# Editing a minibinder against an RNase H type-1 domain-containing protein

The binder covers an acidic helix near the C-terminus of the target, an RNase H type-1 domain-containing protein, along with a neighbouring loop and strand. The helix offers a leucine among its carboxylates, and the strand offers a tyrosine. All structures and binding outcomes here are computed predictions; none comes from an experiment.

Target sequence: MKKVTIVCDGSSLGNGKLNPRAAACAVLGHEGYWKAFAKYLGKATNQQSEIAAAEIGLLQLSEPCKVRVLSDSNYVVQTMLGKWRKKTNKDWWDRLEEAAAKHEITWEWVKGHSGHPVQEVADDIARRTAEIGKVDEEMMDEAVLELGTMEI

Starting binder, 72 residues: MSKLELLTPREIEVARIMIRLAILRMKRNKDSSEKAFQKIVKDIGRKYRKINNLSEKAYNVFAKEAEKERKQ

Here is the predicted structure of the unmutated complex.
């Protein structure tokens, strides 16, 4: 099995208001090599964006992998570890479970805004994507090049 | 011949990202001259070559291929 690290983050601007703007980002690492993926979600909650961020990362894997998924969302991490119940967002959880099904996954919580370089990249991309309503390809390319051959 | 043998799959992938970045920056630039593009290519190489472990030969392939892509 290939070993992959996924660092993911969601953003929802105006969460709790009438017209939130949400986005998700996943930064994937394999053998010191990084790729970034993002998606504009439109109207979605912060919780939904955090679920989607893990999903889009896992969807990039074409074969079963041994995956570390790092998220600053206790909602995602504790729920996927079976410690919290899926009370809401059933369709969003179903998609994540389907994307996860073929992989061997370790779910890890990371503290947001703590100087973790890859987590900061995921946060910046998600927030920017939500702000402009589409993926910023230049920012994505710059972020990947800035990470270089970093390992975590 | 030796240039081609020095390019790893990782170097090719990084070069492709650098080429795409150069093209995106050129599209935002009001000056569309070849000189302006060469400055963009140099700036990208100066900033990213070492942290992505690109050899000088791989960098030179990036620069040459970026110019070809610009003309298309």
């Amino acid at each position: 099995m290939k070993k992959v690290t996924i660092v993911c983050d969601g953003s929802s601007l105006g969460n709790g208001k009438l017209n939130p703007r949400a986005a998700a980002c996943a930064v994937l690492g394999h053998e010191g090599y990084w790729k970034a993926f993002a998606k504009y979600l439109g109207k979605a909650t912060n919780q939904q964006s955090e679920i989607a961020a893990a999903e889009i990362g896992l969807l990039q894997l074409s074969e079963p992998c041994k995956v570390r998924v790092l998220s600053d969302s206790n909602y995602v991490v504790q729920t996927m570890l079976g410690k919290w119940r899926k009370k809401t967002n059933k369709d969003w959880w179903d998609r994540l479970e389907e994307a996860a099904a073929k992989h061997e996954i370790t779910w890890e919580w990371v503290k947001g805004h703590s100087g973790h370089p890859v987590q900061e990249v995921a946060d910046d991309i998600a927030r920017r994507t939500a702000e402009i309503g589409k993926v910023d390809e230049e920012m994505m390319d710059e972020a990947v090049l800035e990470l270089g051959t970093m390992e975590i | 011949m030796s240039k081609l043998e020095l390019l790893t799959p990782r170097e090719i992938e990084v070069a492709r990202i650098m080429i795409r970045l150069a093209i995106l920056r050129m599209k935002r630039n009001k000056d569309s001259s070849e000189k302006a593009f060469q400055k963009i290519v140099k700036d990208i190489g100066r900033k990213y070559r070492k942290i992505n472990n690109l050899s000088e030969k791989a960098y030179n392939v990036f620069a040459k291929e970026a110019e070809k892509e610009r003309k298309q």

The binder's helix 1 runs from target Y33 to target E137 and E138, while its helix 2 meets target L145 and E146. Each step edits the parent, meaning the best design so far, and is compared with it.

## Step 1: L24Y

Binder L24, on helix 1, rests against target E137 and E138. With tyrosine there, computed binding goes up, and this design becomes the parent. Y24 touches the same glutamates, while binder L21 loses contact with target D141. The larger, partly polar ring may suit this charged edge better than leucine does.

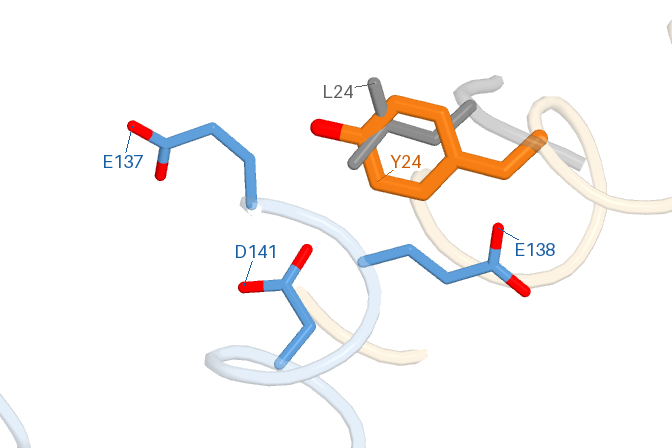
L24Y beside target E137, E138 and D141, with the old side chain gray, the new one orange and target residues blue. Dashes in these pictures mark polar contacts in a single prediction; the text counts only contacts that most of the models share.

## Step 2: R25K

In the parent, R25 on helix 1 forms a salt bridge with target E142. Computed binding holds about level, so the parent stays. K25 pairs with both target E138 and E142, suggesting that either positive side chain can serve here.

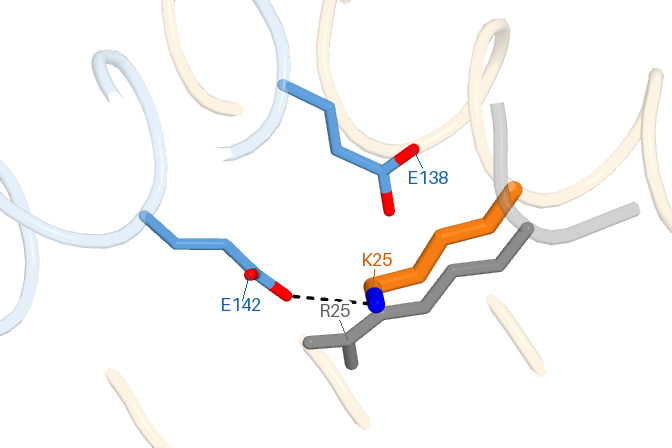
R25K with target E138 and E142.

## Step 3: E13D+Y48V

Binder E13, on helix 1, grazes target K35, and Y48, on helix 2, lies against target L145 and E146. Computed binding goes down sharply, and both edits are dropped. The variant has no reliable placement on the target. Valine probably cannot cover the leucine as the aromatic ring does, though the shorter acid at position 13 may also contribute.

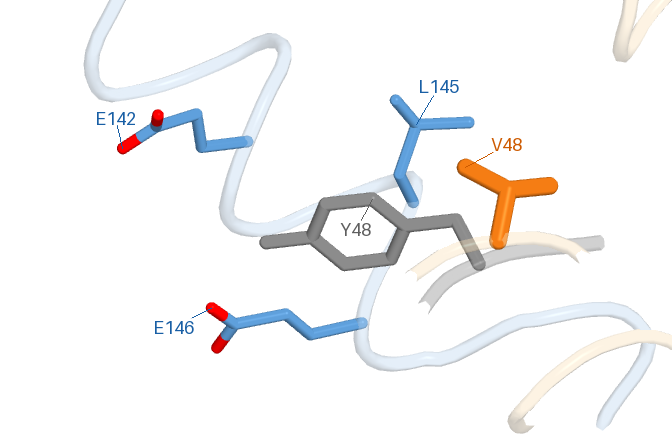
Y48V near target E142, L145 and E146.

## Step 4: R28L+K47L+Y48I

Binder R28 (helix 1) and K47 (helix 2) form salt bridges with target E138 and E146, respectively, while Y48 covers target L145 and E146. The combination sends computed binding far down, leaving the parent unchanged. The bound arrangement is uncertain. Removing positive charges opposite an acidic helix is a plausible cost, as is losing the ring, but the effects cannot be separated.

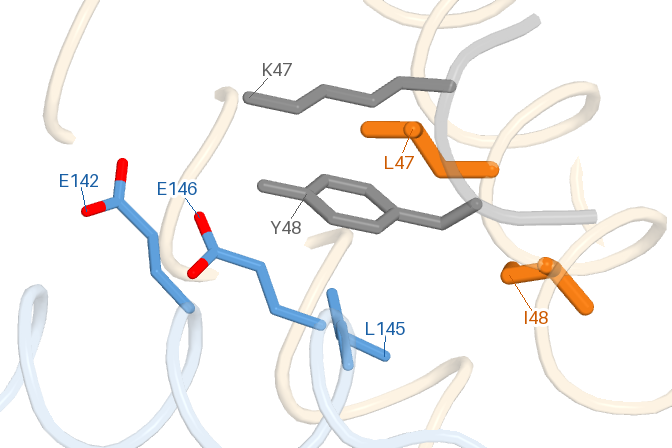
Y48I and K47L, overlaid on the parent's pose, with target E142, L145 and E146.

## Step 5: P9E+Y24R+N53A

On the binder's helix 1, P9 has no consistent target contact and Y24 touches target E137 and E138. Loop residue N53 brushes target T149. Computed binding goes up, and all three edits pass into the new parent.

E9 hydrogen-bonds to target Y33, R24 keeps the tyrosine's contacts and adds a salt bridge to target D141, and A53 remains peripheral. Binder R10 also settles against target G32 and T149. Better charge pairing and a closer fit around target Y33 could both contribute.

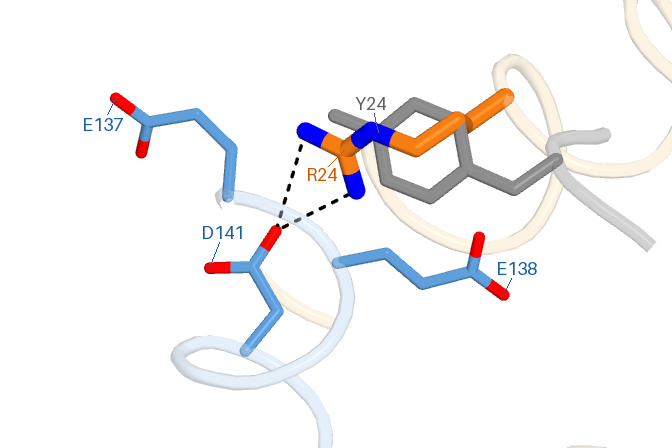
Y24R with target E137, E138 and D141.

## Step 6: R10W+R25Y+R28K

All three arginines belong to the binder's helix 1. R10 lies against target G32, Y33 and T149, R25 pairs with target E138 and E142, and R28 pairs with target E138. Computed binding goes down steeply, so the parent stands. No dependable complex emerges. Tryptophan may fit poorly by the target loop, and tyrosine gives up a charge facing the glutamates.

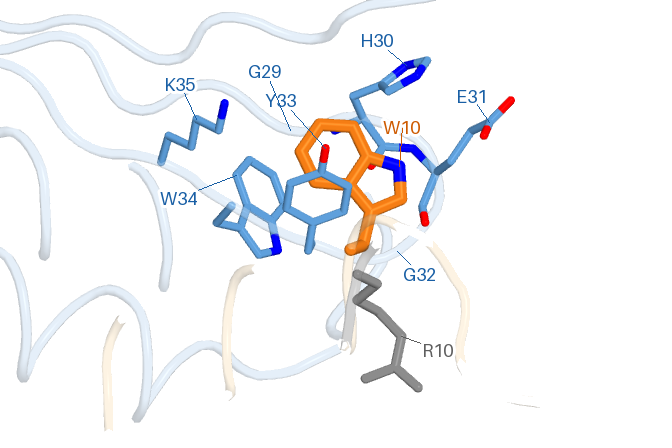
R10W, overlaid on the parent's pose, with target residues G29 through K35.

## Step 7: E13M+R20Q+L21I

Along helix 1, binder E13 touches target Y33, R20 forms a salt bridge with target D141, and L21 sits against target E138 and E142. Computed binding goes down by a wide margin, and the edits are discarded.

M13 still meets target Y33 and I21 contacts target E142 and L145, but Q20 hardly reaches target D141. Binder R10 also leaves target G32 and T149. The lost salt bridge is a likely cost, perhaps compounded by the β-branched isoleucine shifting the helix.

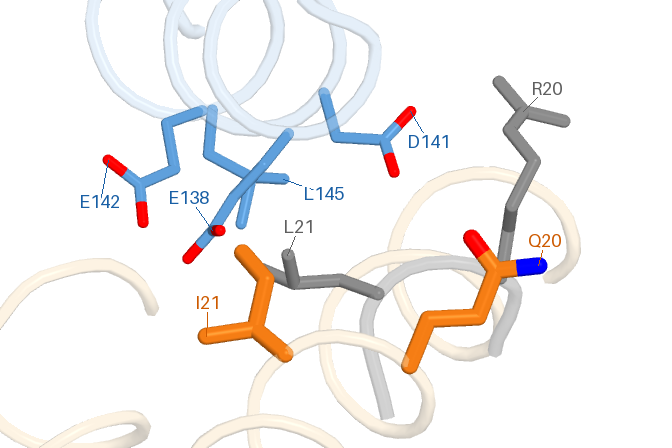
L21I and R20Q with target E138, D141, E142 and L145.

## Step 8: R20K+N52S

Binder R20 pairs with target D141, and N52, on helix 2, hydrogen-bonds to the backbone of target L145. These edits take computed binding far down, and neither is kept.

K20 preserves the salt bridge, whereas S52 only skims target L145. The backbone hydrogen bond between binder I51 and target T149 disappears, as does binder R10's contact with target G32. Serine may be too short to hold this end of helix 2, although a cost from lysine remains possible.

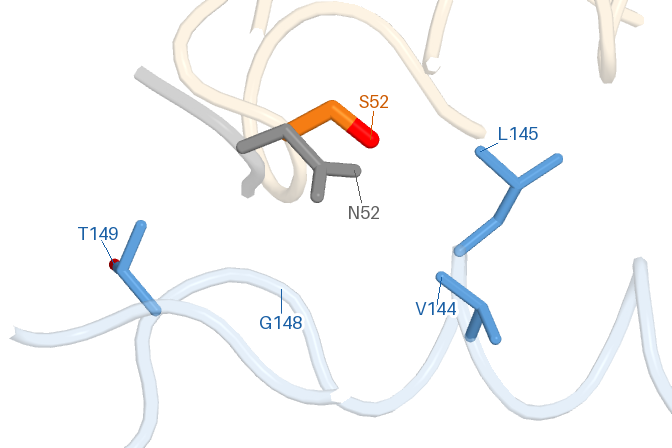
N52S with target V144, L145, G148 and T149.

## Step 9: I17M+R25N+A53E

Binder I17, in the middle of helix 1, nestles against target D141, V144 and L145. R25 pairs with target E138 and E142, and A53 lightly touches target T149. Computed binding goes down heavily, and the parent remains. The binder's position is too uncertain to assign contacts. Methionine may disturb the nonpolar fit, while the other edits make the binder more negative against an acidic surface.

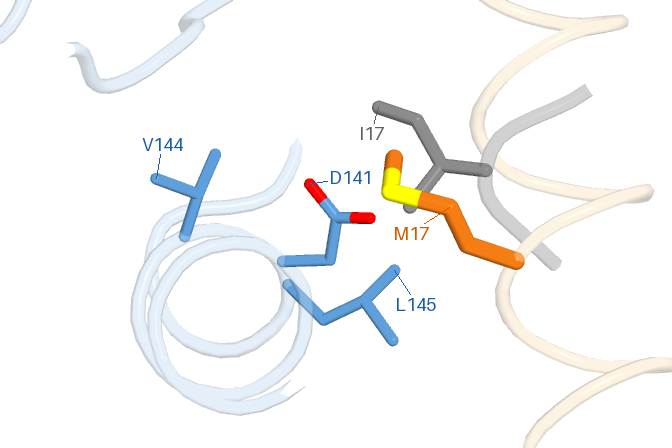
I17M with target D141, V144 and L145.

## Step 10: R10M

Binder R10 contacts target G32, Y33 and T149. This edit alone drives computed binding sharply down and is dropped. The variant has no well-defined bound position. Since methionine is also long and flexible, arginine's charged, hydrogen-bonding tip probably matters near target E31 and Y33.

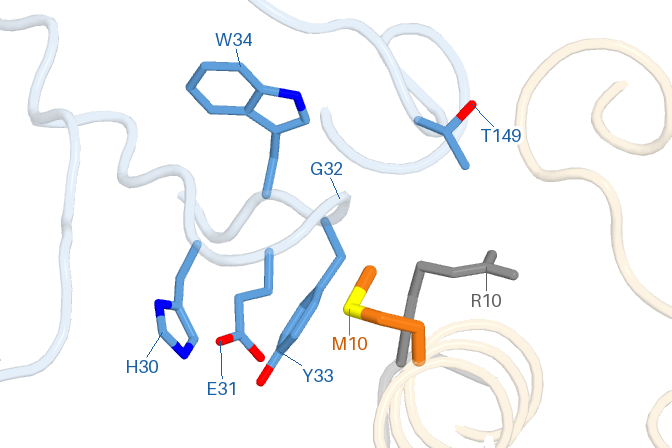
R10M, overlaid on the parent's pose, with target H30 through W34 and T149.

## Step 11: R10D+A53R

Binder R10 sits against target G32, Y33 and T149, and loop residue A53 just reaches target T149. Computed binding goes down, so the parent is retained.

D10 hydrogen-bonds to target H30 and touches target Y33. R53 makes backbone-mediated hydrogen bonds with target E31 and Y33 and lies against target Y33 and T149. The new arginine may partly replace the old one, which would explain a milder loss than with R10M.

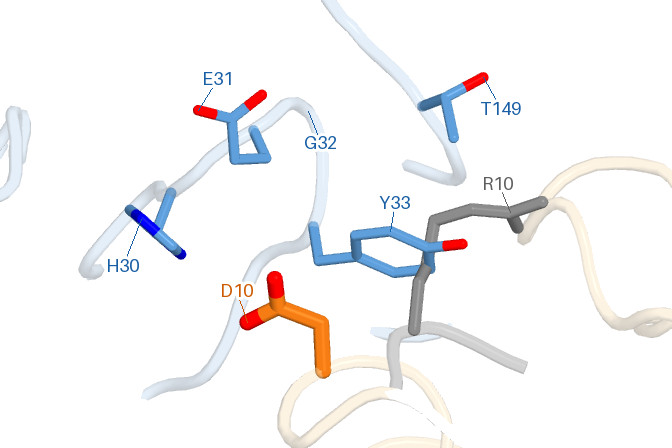
R10D with target H30, E31, G32, Y33 and T149.

## Step 12: E9N+R25K

Binder E9 hydrogen-bonds to target Y33, and R25 bridges target E138 and E142. With this pair, computed binding goes up, giving a new parent.

N9 only brushes target E31 and Y33, and K25 keeps the salt bridges. Binder E13 gains a salt bridge to target K35, while R10 loses contact with target T149. R25K alone makes little difference in step 2, so removing a negative charge near target E31 is a plausible explanation, but E9N is not tested separately.

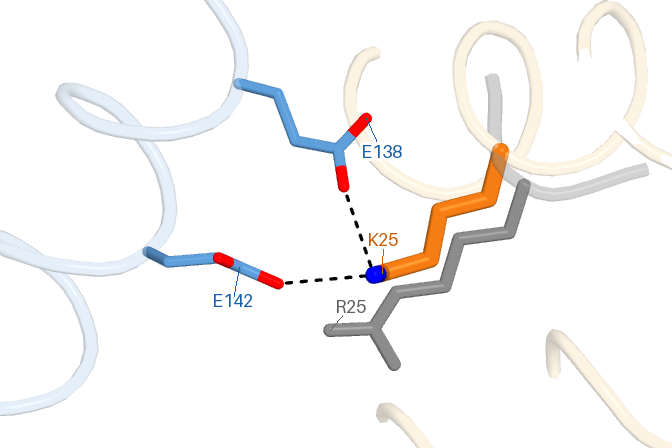
R25K beside target E138 and E142.

## Step 13: E5D+R16K+N52Q

Binder E5, in a loop, and R16, on helix 1, make no lasting target contact. N52 hydrogen-bonds to the backbone of target L145. Computed binding goes down a long way, and the parent stays.

D5 and K16 remain outside the interface. Q52 keeps the hydrogen bond and leans on target L145, but binder E13 loses target K35 and binder I51 loses its backbone bond to target T149. The longer amide may displace the binder slightly.

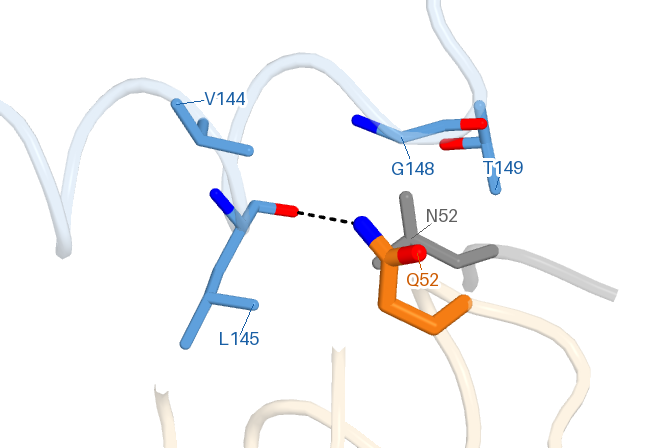
N52Q with target V144, L145, G148 and T149.

## Step 14: N52Q+A53K+V61I

Binder N52 holds the backbone of target L145, A53 grazes target T149, and V61, on helix 3, has no regular target contact. Computed binding goes steeply down, and nothing is carried forward.

Q52 hydrogen-bonds to the backbones of target V144 and L145, while K53 and I61 add no contacts. Across the interface, binder R10 loses its packing against target G32, and E13 its packing against target Y33 and K35. The local gain may come at the expense of the fit on the strand.

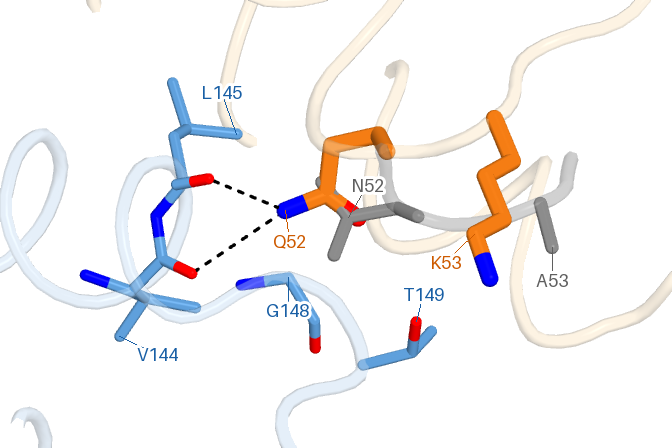
N52Q and A53K with target V144, L145, G148 and T149.

## Step 15: R49G+N52Q

On the binder's helix 2, R49 has no persistent target partner, and N52 bonds to the backbone of target L145. The edits bring computed binding down and are set aside.

Q52 retains that bond and touches target L145 and G148. However, binder I17 leaves target V144, and I51 loses its backbone bond to target T149. Glutamine's length is again a possible cause, and glycine may loosen the helix.

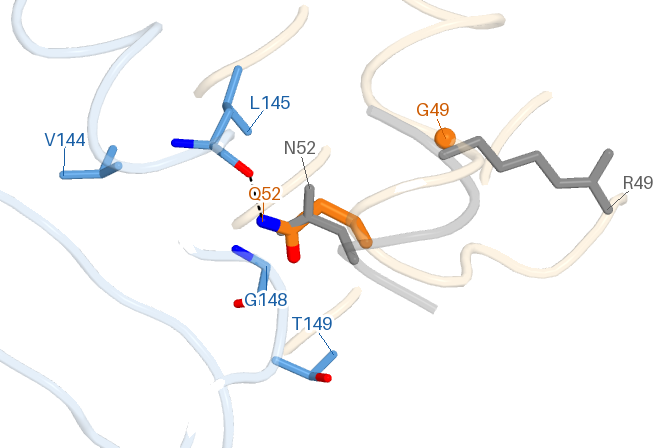
N52Q and R49G with target V144, L145, G148 and T149.

## Step 16: E13W

Binder E13 rests on target Y33 and K35, forming a salt bridge with the lysine. Computed binding goes down with tryptophan, and the parent is kept. W13 touches the same residues and hydrogen-bonds to the backbone of target W34, but the salt bridge is gone and binder R10 leaves target G32. Charge pairing seems more useful here than added bulk.

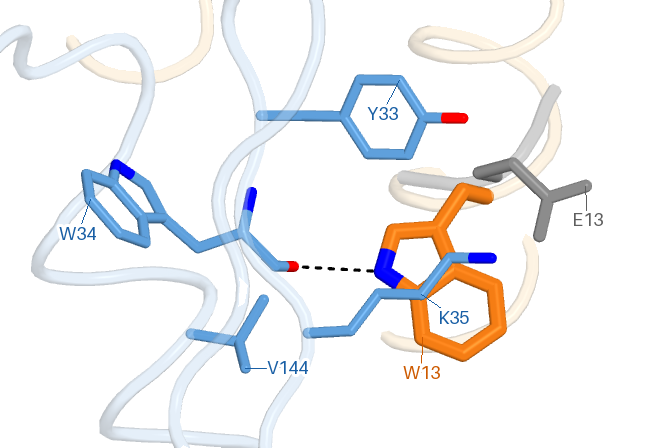
E13W with target Y33, W34, K35 and V144.

## The final design

The best design comes from step 12. It carries P9N+L24R+R25K+N53A relative to the start, and its computed binding is far higher, with a confidently predicted interface.

Final sequence: MSKLELLTNREIEVARIMIRLAIRKMKRNKDSSEKAFQKIVKDIGRKYRKINALSEKAYNVFAKEAEKERKQ

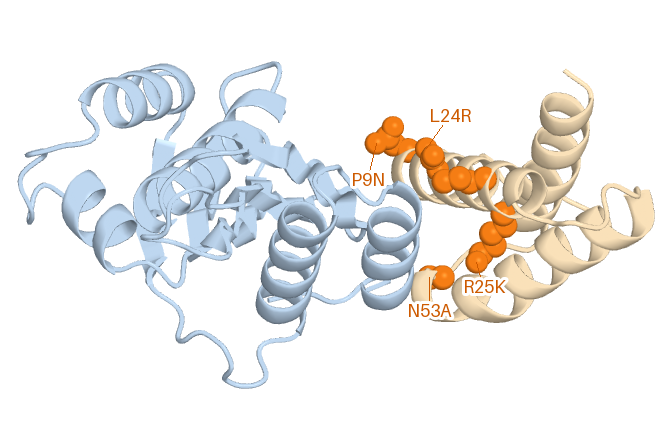
The final complex, with the target pale blue, the binder pale orange and side chains that differ from the start as orange spheres.

## What this target wants

The predictions favor a nonpolar centre bordered by positive charge. Binder I17, M18 and Y48 cover target L145, with L21 and I51 alongside. Binder R20, K25, R28 and K47 pair with the acidic helix. Position 25 accepts lysine or arginine, and position 24 does better with tyrosine than leucine, with arginine in the best design.

At the target's loop and strand, single edits support arginine over methionine at binder position 10 and glutamate over tryptophan at 13. On helix 2, the favored design has N52 bonding to the backbone of target L145 and I51 to that of target T149.

Computed binding goes down in every variant that replaces binder R10, E13, R20, Y48 or N52, or removes a positive charge facing the acidic helix. Most of those edits come in groups, so their individual costs are uncertain. The predictions also argue against gaining a local hydrogen bond at the price of contacts elsewhere.